Designing a helical minibinder against a mitochondrial mTERF protein

This site posed a problem of mixed chemistry. Its exposed leucines, prolines and phenylalanines lay among arginines, lysines and free backbone groups, so a binder had to cover greasy surface without leaving the neighbouring polar groups cut off from water and unpaired. The target was a mitochondrial mTERF domain-containing protein from the Pentapetalae, a group of flowering plants.

Target sequence: MYESLGLSKNDLITVLLSRPTLIPRTNLNEEKIDYIRRTGGLSEDDYLGLIGCSPLVLTLSVDKVQRNMTYILGTMKLPASVVVHNPFLIFFNLERVLKPRFQIACKIEDMGLAPQIKGPLLLRAMRMSDKRFTKAFISCHPESVAKELLTAYKDAKCVKRLAESSKKNLHTGFPF

Starting minibinder, 63 residues long: SDHESDEEPDERVLELAKLYEKMKSPSYKRRFLRKGGTEAEFNLLFRIAMEAAELAEIEFGDD

Predicted starting complex, target first:
């Protein structure tokens, strides 16, 4: 993919280091690149592949990359190759998208419901709007089950916003 | 709290998506090169802007 624009992945890193402010509101440097590489949980080859597929990742804070990668690799148990080929996983809001939707996937599995949100369907589920996710995986079930899943989903989304607003559609509570 | 990282990526993504629309114009590339940019730099920024536009459709699109 990156080579379709006439750049190798080594050329991408070289360009970014030679002009660290090329990307608006970004001051990229070698220290940040090295830190992301070491703390992102990827091999050097997988990291270079990720940068080659999605150089936009370099605009993210080290903390953002570290938090998302830890959850994706450690909790969701996705292999590094999946992340390299689906870099949007690193961009999504961890607290409002990745965690809540993965928790619903786990709850659906625990309850023995269909469809199971796994593999390619999990990746599609993460890319949906909130409305589409709810329709596809929550509202499709009988009323009592759908209500239970919706409550769990809303509760899972609540945690990060407590300091900003007292009025929420989500309950406080962290299912994990 | 560790909140600013989430807000900053959203603003940058939207800014890059708007930049992508400008960069599709050949006159933008010509001005970029004339102002001392290299083709490699343009291609990289264009690729990054394109990715941001795609991400903006996923996160902020209403479908």
């Amino acid at each position: 993919m990156y080579e379709s624009l006439g750049l190798s992945k080594n050329d991408l890193i070289t360009v970014l280091l030679s002009r660290p402010t090329l990307i608006p509101r970004t001051n990229l440097n070698e220290e940040k690149i090295d830190y992301i590489r070491r703390t992102g949980g990827l091999s050097e080859d997988d990291y270079l592949g990720l940068i080659g597929c999605s150089p936009l990742v370099l605009t993210l804070s080290v903390d953002k990359v570290q938090r998302n990668m830890t959850y994706i690799l450690g909790t969701m148990k996705l292999p590094a190759s999946v992340v390299v080929h689906n870099p949007f996983l690193i961009f999504f809001n961890l607290e409002r998208v990745l965690k809540p939707r993965f928790q619903i996937a786990c709850k659906i599995e625990d309850m023995g419901l269909a469809p199971q949100i796994k593999g390619p369907l999990l990746l599609r589920a993460m890319r949906m709007s909130d409305k589409r996710f709810t329709k596809a995986f929550i509202s499709c079930h009988p009323e009592s089950v759908a209500k239970e899943l919706l409550t769990a989903y809303k509760d899972a989304k609540c945690v990060k916003r407590l300091a900003e607003s007292s009025k929420k559609n989500l309950h406080t509570g962290f299912p994990f | 709290s560790d909140h600013e990282s989430d807000e900053e990526p959203d603003e940058r993504v939207l800014e890059l998506a708007k930049l992508y629309e400008k960069m599709k114009s050949p006159s933008y590339k010509r001005r970029f090169l004339r102002k001392g940019g290299t083709e490699a730099e343009f291609n990289l920024l264009f690729r990054i802007a394109m990715e941001a536009a795609e991400l903006a459709e996923i996160e902020f699109g209403d479908d």

Every structure and binding outcome described here was computed, not measured.

In the starting model, the binder met the target mainly through helices 1 and 3. Each step introduced a pair of mutations into the parent sequence, meaning the best design up to that point. All mutations were in the binder.

Step 1. Asp6→Glu/Arg12→Leu sent predicted affinity down. In helix 1, Arg12 had hydrogen bonded to the target's Thr26 and to the backbone of its Arg25 and Thr59, whereas Asp6 had only grazed target Lys160. A leucine side chain cannot donate hydrogen bonds, which made position 12 the likelier cause. However, the variant gave no reliable binding pose, so neither new side chain could be assessed. The starting design remained the parent sequence.

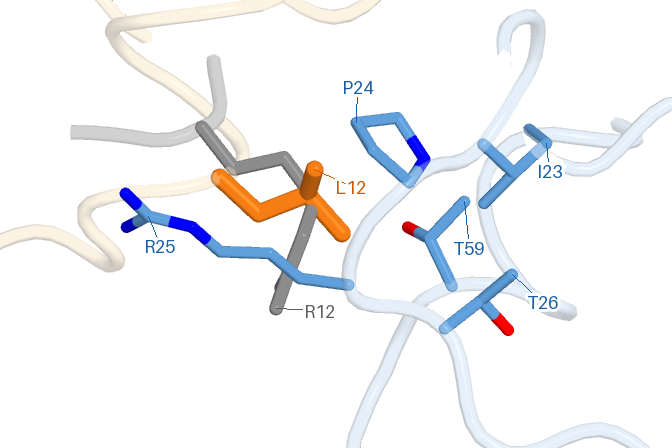
Arg12→Leu near target Arg25, Thr26 and Thr59, with the old side chain in gray, the new one in orange and target residues in blue. Each close-up shows one of several predicted models, with close polar atoms joined by dashes; the discussion ignores those that don't recur across predictions.

Step 2. Ser5→Thr/Pro9→Phe, compared with the parent sequence, was predicted to enhance affinity greatly. Loop position 5 made no lasting contact before or after. Pro9 in helix 1 had made none either, but Phe9 settled against target Leu60, Lys64 and Phe91, whose hydrocarbon portions suit an aromatic ring. The binder shifted, and its Asp6 gained a salt bridge to target Arg67 and a hydrogen bond to the backbone of target Leu94, while its Arg12 let go of the hydrogen bonds to target Arg25 and Thr26. The new ring was a plausible source of the gain, though it was never tested alone. Both mutations were carried forward.

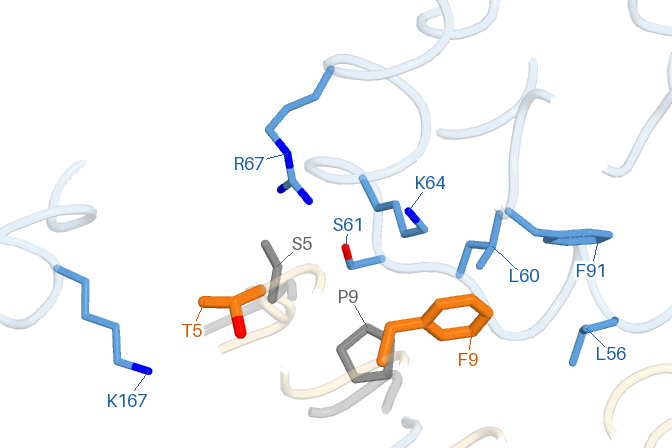
Ser5→Thr/Pro9→Phe with target residues including Leu60, Lys64, Arg67 and Phe91.

Step 3. The Leu55→Phe/Asp63→Thr variant's predicted affinity was roughly maintained. In helix 3, Phe55 lay against target Phe88, Phe91 and Phe92 just as leucine had, so the larger side chain found no new partner. At the binder's C-terminus, Thr63 gave up the aspartate's salt bridge to target Arg132 and hydrogen bond to target Ser129. Those terminal contacts may have been worth little, or gains elsewhere may have offset them. Neither mutation was kept.

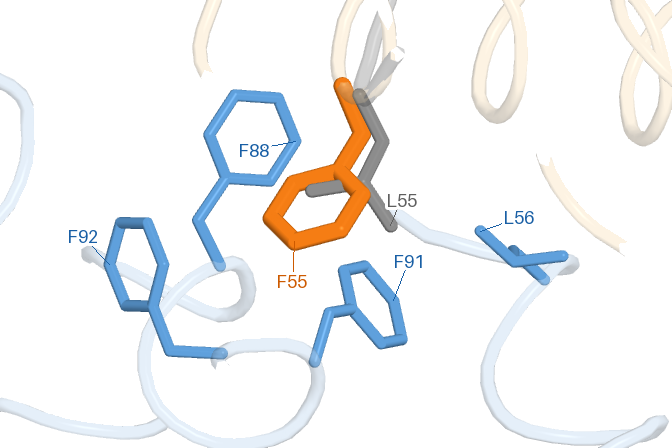
Leu55→Phe beside target Leu56, Phe88, Phe91 and Phe92.

Step 4. Ile58→Leu/Glu59→Met left predicted affinity flat. Near the end of helix 3, Leu58 retained the isoleucine's packing against target Phe92 and Arg127 but lost target Phe88. Met59 still touched target Phe92, although it could not replace the glutamate's salt bridge to target Arg96. The pose shifted, and binder Asp10 also lost its bridge to that arginine, suggesting that charge pairing there was dispensable. The parent sequence stood.

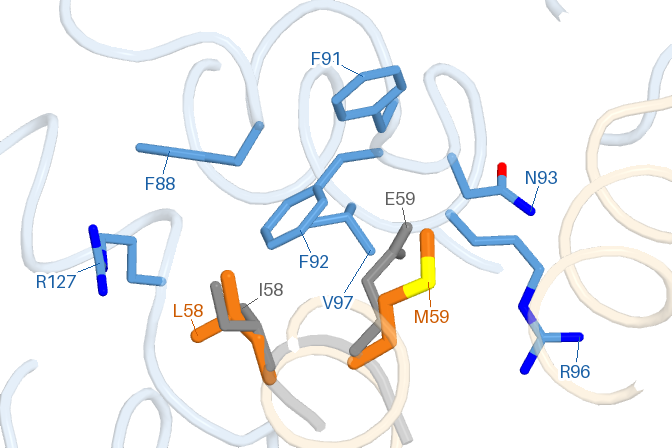
Ile58→Leu/Glu59→Met with target residues including Phe88, Phe92, Arg96 and Arg127.

Step 5. Asn43→Phe/Leu44→Lys was predicted to preserve the affinity of the parent sequence. Position 43 in helix 3 went from brushing target Leu5 to having no consistent partner. Leu44 had rested on target Leu12 and Leu16, whereas Lys44, in a shifted pose, only skimmed target Asn27. Trading hydrophobic packing for a charged side chain would usually be costly, and the contacts did not explain why it was tolerated. The pair was not adopted.

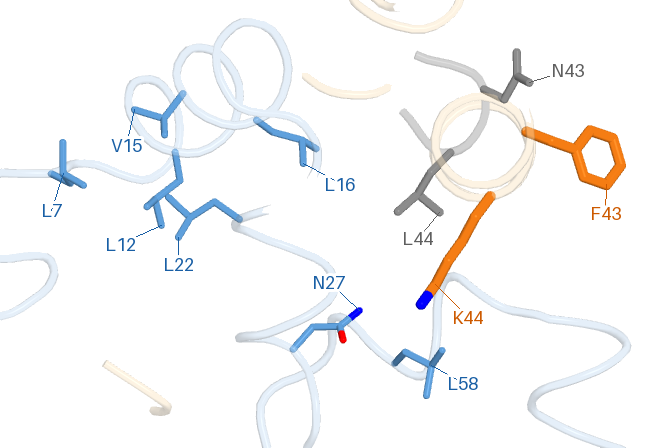
Asn43→Phe/Leu44→Lys with target residues including Leu12, Val15, Leu16 and Asn27.

Step 6. The Glu41→Asp/Ala52→Lys variant's computed affinity decreased sharply. The binder adopted a different pose, although the shorter Asp41 still formed a salt bridge with target Arg19. Ala52, midway along helix 3, had sat at the edge of target Leu56, and Lys52 made only glancing contact with that leucine and target Phe91. A long, charged side chain beside this nonpolar patch may have displaced the helix, but the loss of Glu41's packing against the arginine could also have contributed. Both mutations were dropped.

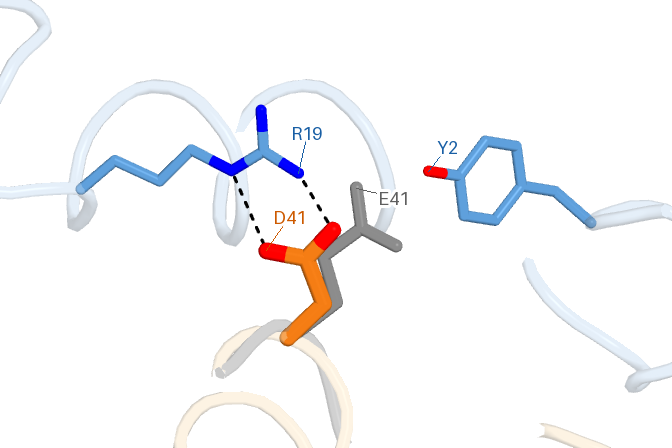
Glu41→Asp near target Tyr2 and Arg19, with the earlier binder superimposed on the variant's pose.

Step 7. Ala40→Tyr/Ile48→Pro sent predicted affinity far down. Ala40 had lightly touched target Leu7 and Val15, and Tyr40 found no stable contact. Ile48 had nestled against target Ile23, Pro55 and Leu56, while Pro48 no longer reached the first of these in the shifted pose. Proline also lacks the backbone NH that a helix needs, so distortion of helix 3 was a reasonable inference, with the tyrosine's share unknown. The parent sequence was retained.

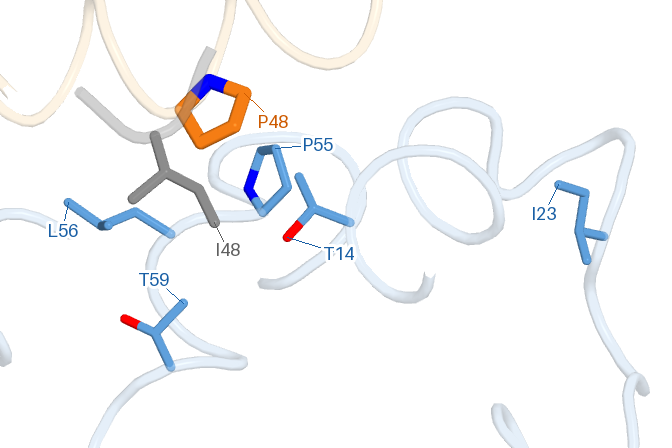
Ile48→Pro with target residues including Ile23, Pro55 and Leu56.

Step 8. His3→Tyr/Glu41→Met, set against the parent sequence, was expected to leave affinity about the same. In the N-terminal loop, where His3 had lacked a regular partner, Tyr3 lay against target Asp63 and Lys167. Met41 lost the salt bridge to target Arg19 but still packed against that residue and also reached target Val15. Nonpolar contact seemed an acceptable substitute for the charge pair, unless the tyrosine was masking a loss. Neither mutation went forward.

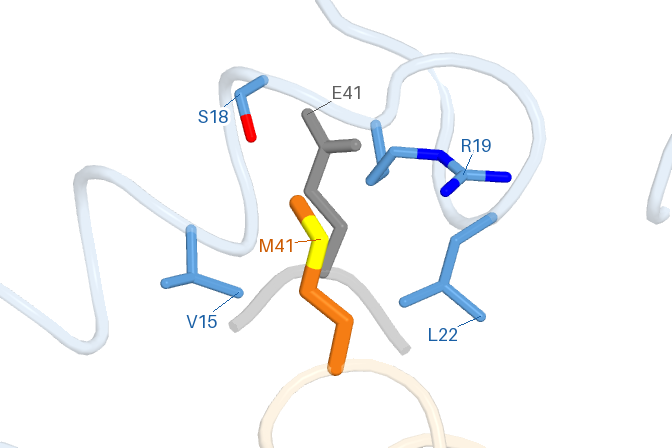
Glu41→Met beside target Val15, Ser18, Arg19 and Leu22.

Step 9. The Arg12→Lys/Glu41→Gln variant's predicted affinity increased. Lys12 kept a hydrogen bond to the backbone of target Thr59, while its packing moved from target Arg25 and Thr59 to Thr21 and Leu22. Gln41 exchanged the salt bridge with target Arg19 for contact with target Val15. As the pose adjusted, the backbone of binder Glu4 also gained a hydrogen bond to target Arg67. The slimmer lysine and neutral glutamine may have let the helices sit more comfortably on this partly nonpolar surface, but their effects could not be separated. Both joined the parent sequence.

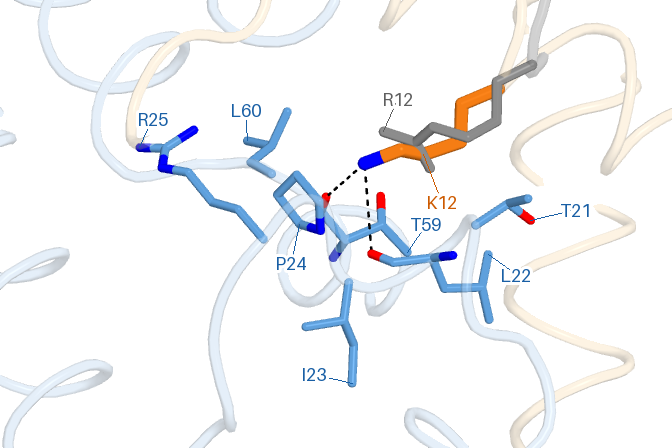
Arg12→Lys with target residues including Thr21, Leu22, Arg25 and Thr59.

Step 10. With Thr5→Gln/Gln41→Thr, modelled affinity came out level. Thr5 had only brushed target Arg67, whereas the longer Gln5 hydrogen bonded to target Ser61 and lay against target Asp63 and Lys64. Binder His3 and Glu4 lost their hydrogen bonds, however, so the loop appeared to swap one set of contacts for another. Thr41 touched target Val15 as glutamine had. The parent sequence was unchanged.

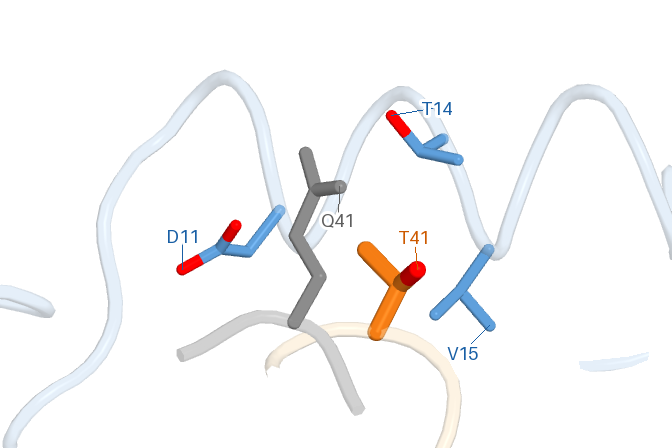
Gln41→Thr beside target Asp11, Thr14 and Val15.

Step 11. Gly37→Tyr/Glu59→Ile was predicted to bind about as well as the parent sequence. Tyr37, in the loop before helix 3, reached target Arg19, which the glycine had not. Ile59 lost both the packing against target Phe92 and the salt bridge to target Arg96. The changes might have cancelled, although step 4 had also suggested that this bridge was optional. The pair was set aside.

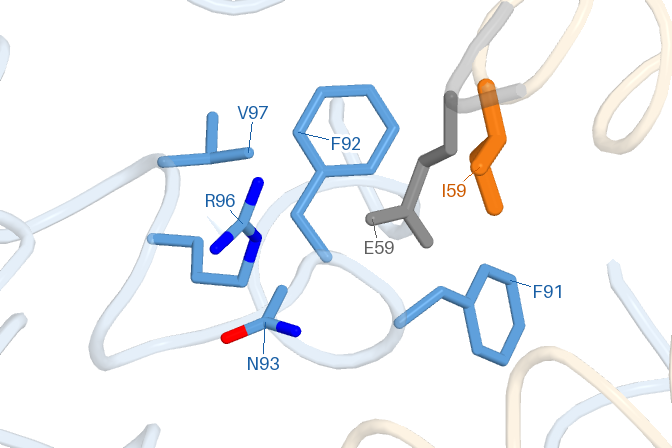
Glu59→Ile with target residues including Phe92, Asn93 and Arg96.

Step 12. The Tyr28→Trp/Glu51→Ile variant's predicted affinity decreased. In helix 2, the tryptophan lost only a marginal contact with target Arg19. In helix 3, Glu51 had hydrogen bonded to target Ser54 and the backbone of target Leu56. Ile51 packed more widely, adding target Pro55 and Phe88, but could form neither bond. The likely lesson was that extra hydrophobic contact did not repay the cost of covering polar groups without satisfying them. Neither mutation was retained.

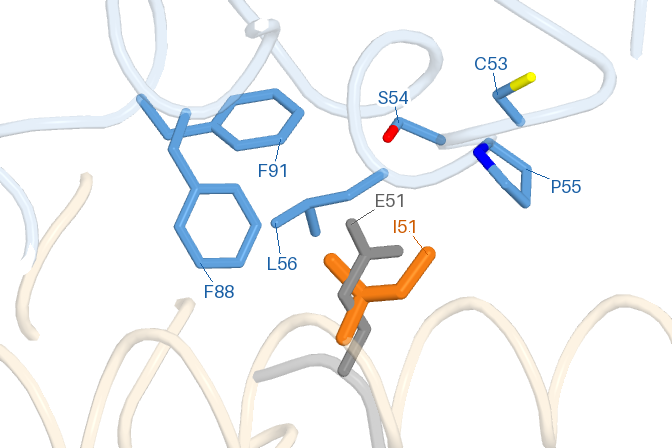
Glu51→Ile with target residues including Ser54, Pro55, Leu56 and Phe88.

Step 13. Gln41→Trp/Ile58→Thr brought predicted affinity steeply down. No trustworthy pose emerged, so only the old contacts offered clues. Tryptophan may have been too bulky for the glutamine's place beside target Val15. Alternatively, the small, polar threonine may have failed to cover target Phe92 and Arg127, as isoleucine and leucine both had. The parent sequence stayed in place.

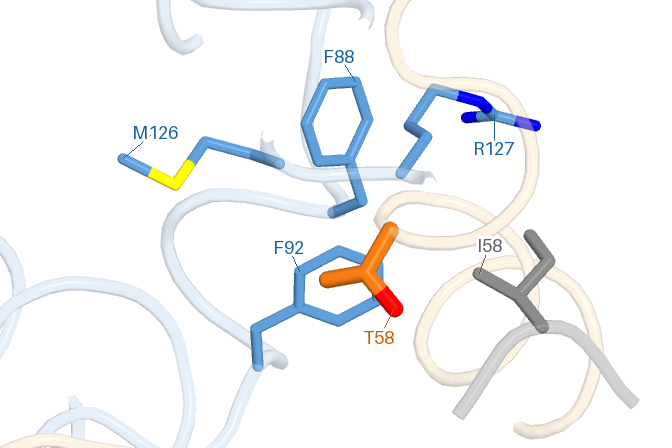
Ile58→Thr near target Phe88, Phe92, Met126 and Arg127, with the variant superimposed on the earlier design's pose.

Step 14. Leu19→Phe/Ile48→Phe, compared with the parent sequence, was predicted to reduce affinity greatly. Phe19 in helix 1 leaned on target Arg19 as leucine had. Phe48 kept target Pro55 and Leu56 and also reached target Val15, Leu16 and Thr59, so the contacts alone did not explain the loss. Taken with step 7, the result suggested that position 48 needed a particular shape, and that a rigid ring might crowd it. Both mutations were discarded.

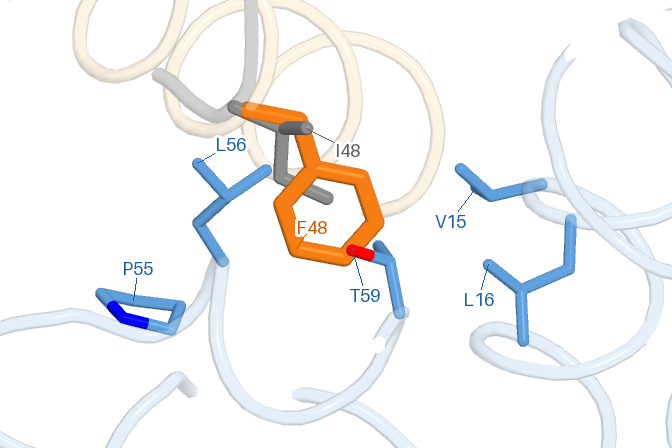
Ile48→Phe among target Val15, Leu16, Pro55, Leu56 and Thr59.

Step 15. The Ala40→Ser/Gln41→Ile variant's computed affinity held about steady. Early in helix 3, Ser40 made firmer contact with target Leu7 than alanine had, and Ile41 took over the glutamine's contact with target Val15. That valine appeared to accept polar and nonpolar neighbours of moderate size alike. The parent sequence was kept.

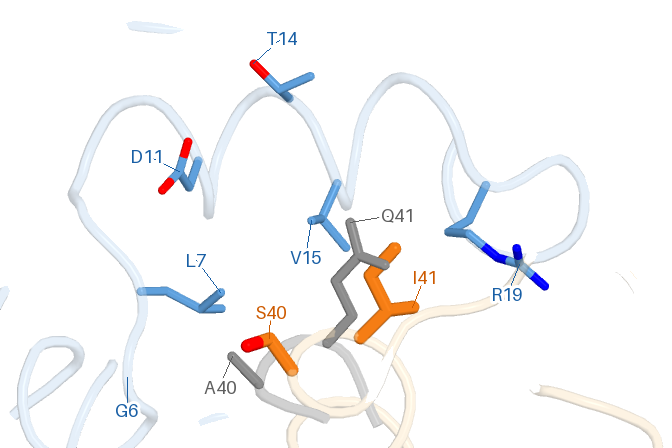
Ala40→Ser/Gln41→Ile with target residues including Leu7, Val15 and Arg19.

Step 16. Ala40→Gly/Phe60→Ser left predicted affinity essentially flat. Gly40 grazed target Leu7 much as alanine had, and Ser60 lost only the phenylalanine's faint contact with target Arg96. Both positions lay at the fringes of helix 3's footprint, which probably explained why smaller residues made so little difference. Neither mutation was taken up.

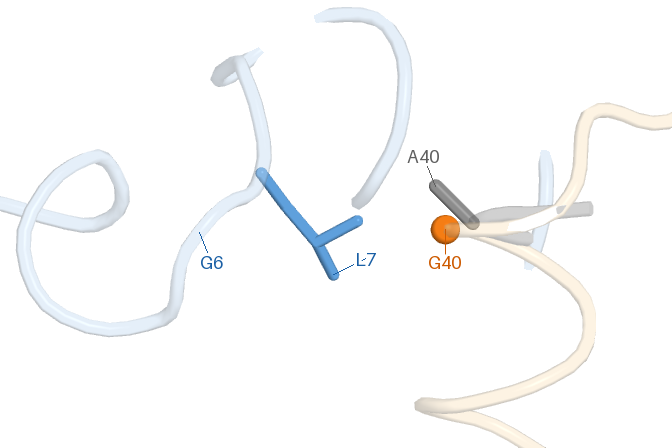
Ala40→Gly beside target Gly6 and Leu7.

The best design overall came from step 9 and carried Ser5→Thr/Pro9→Phe/Arg12→Lys/Glu41→Gln. It was predicted to bind far better than the starting design, and its interface was modelled with confidence.

Final sequence: SDHETDEEFDEKVLELAKLYEKMKSPSYKRRFLRKGGTEAQFNLLFRIAMEAAELAEIEFGDD

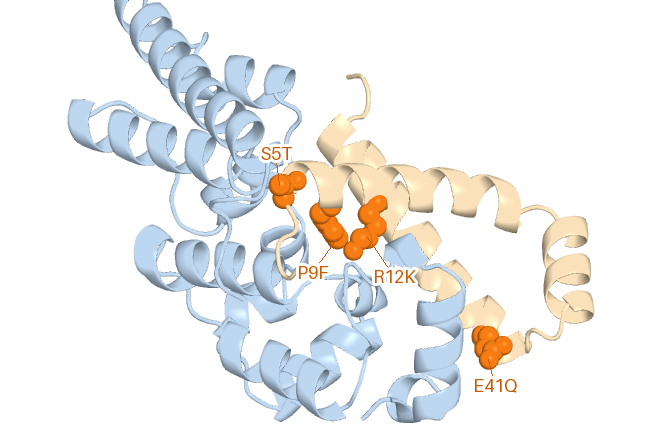
The whole final complex, with the target in pale blue, the binder in pale orange and the side chains that differ from the start as orange spheres.

On binder helix 1, the predictions favored an aromatic ring at position 9 against target Leu60, Lys64 and Phe91, accompanied by Asp6 paired with target Lys64 and Arg67. At position 12 they favored a long hydrogen bond donor, lysine in the best design, that could reach the backbone of target Thr59.

On helix 3, they favored isoleucine at position 48 against target Pro55 and Leu56, and glutamate at 51 to satisfy target Ser54 and the nearby backbone. Position 52 was best left small. Leucine or phenylalanine at 55 and isoleucine or leucine at 58 covered the area around target Phe92. Position 41 accepted several neutral side chains of moderate size, and the salt bridges from binder positions 59 and 63 appeared optional.

Because mutations came in pairs, the things to avoid remained inferences. The predictions disfavored designs with proline or phenylalanine at 48, lysine at 52, tryptophan at 41 together with threonine at 58, or a purely hydrophobic side chain in place of the hydrogen bonding residue at 12 or 51.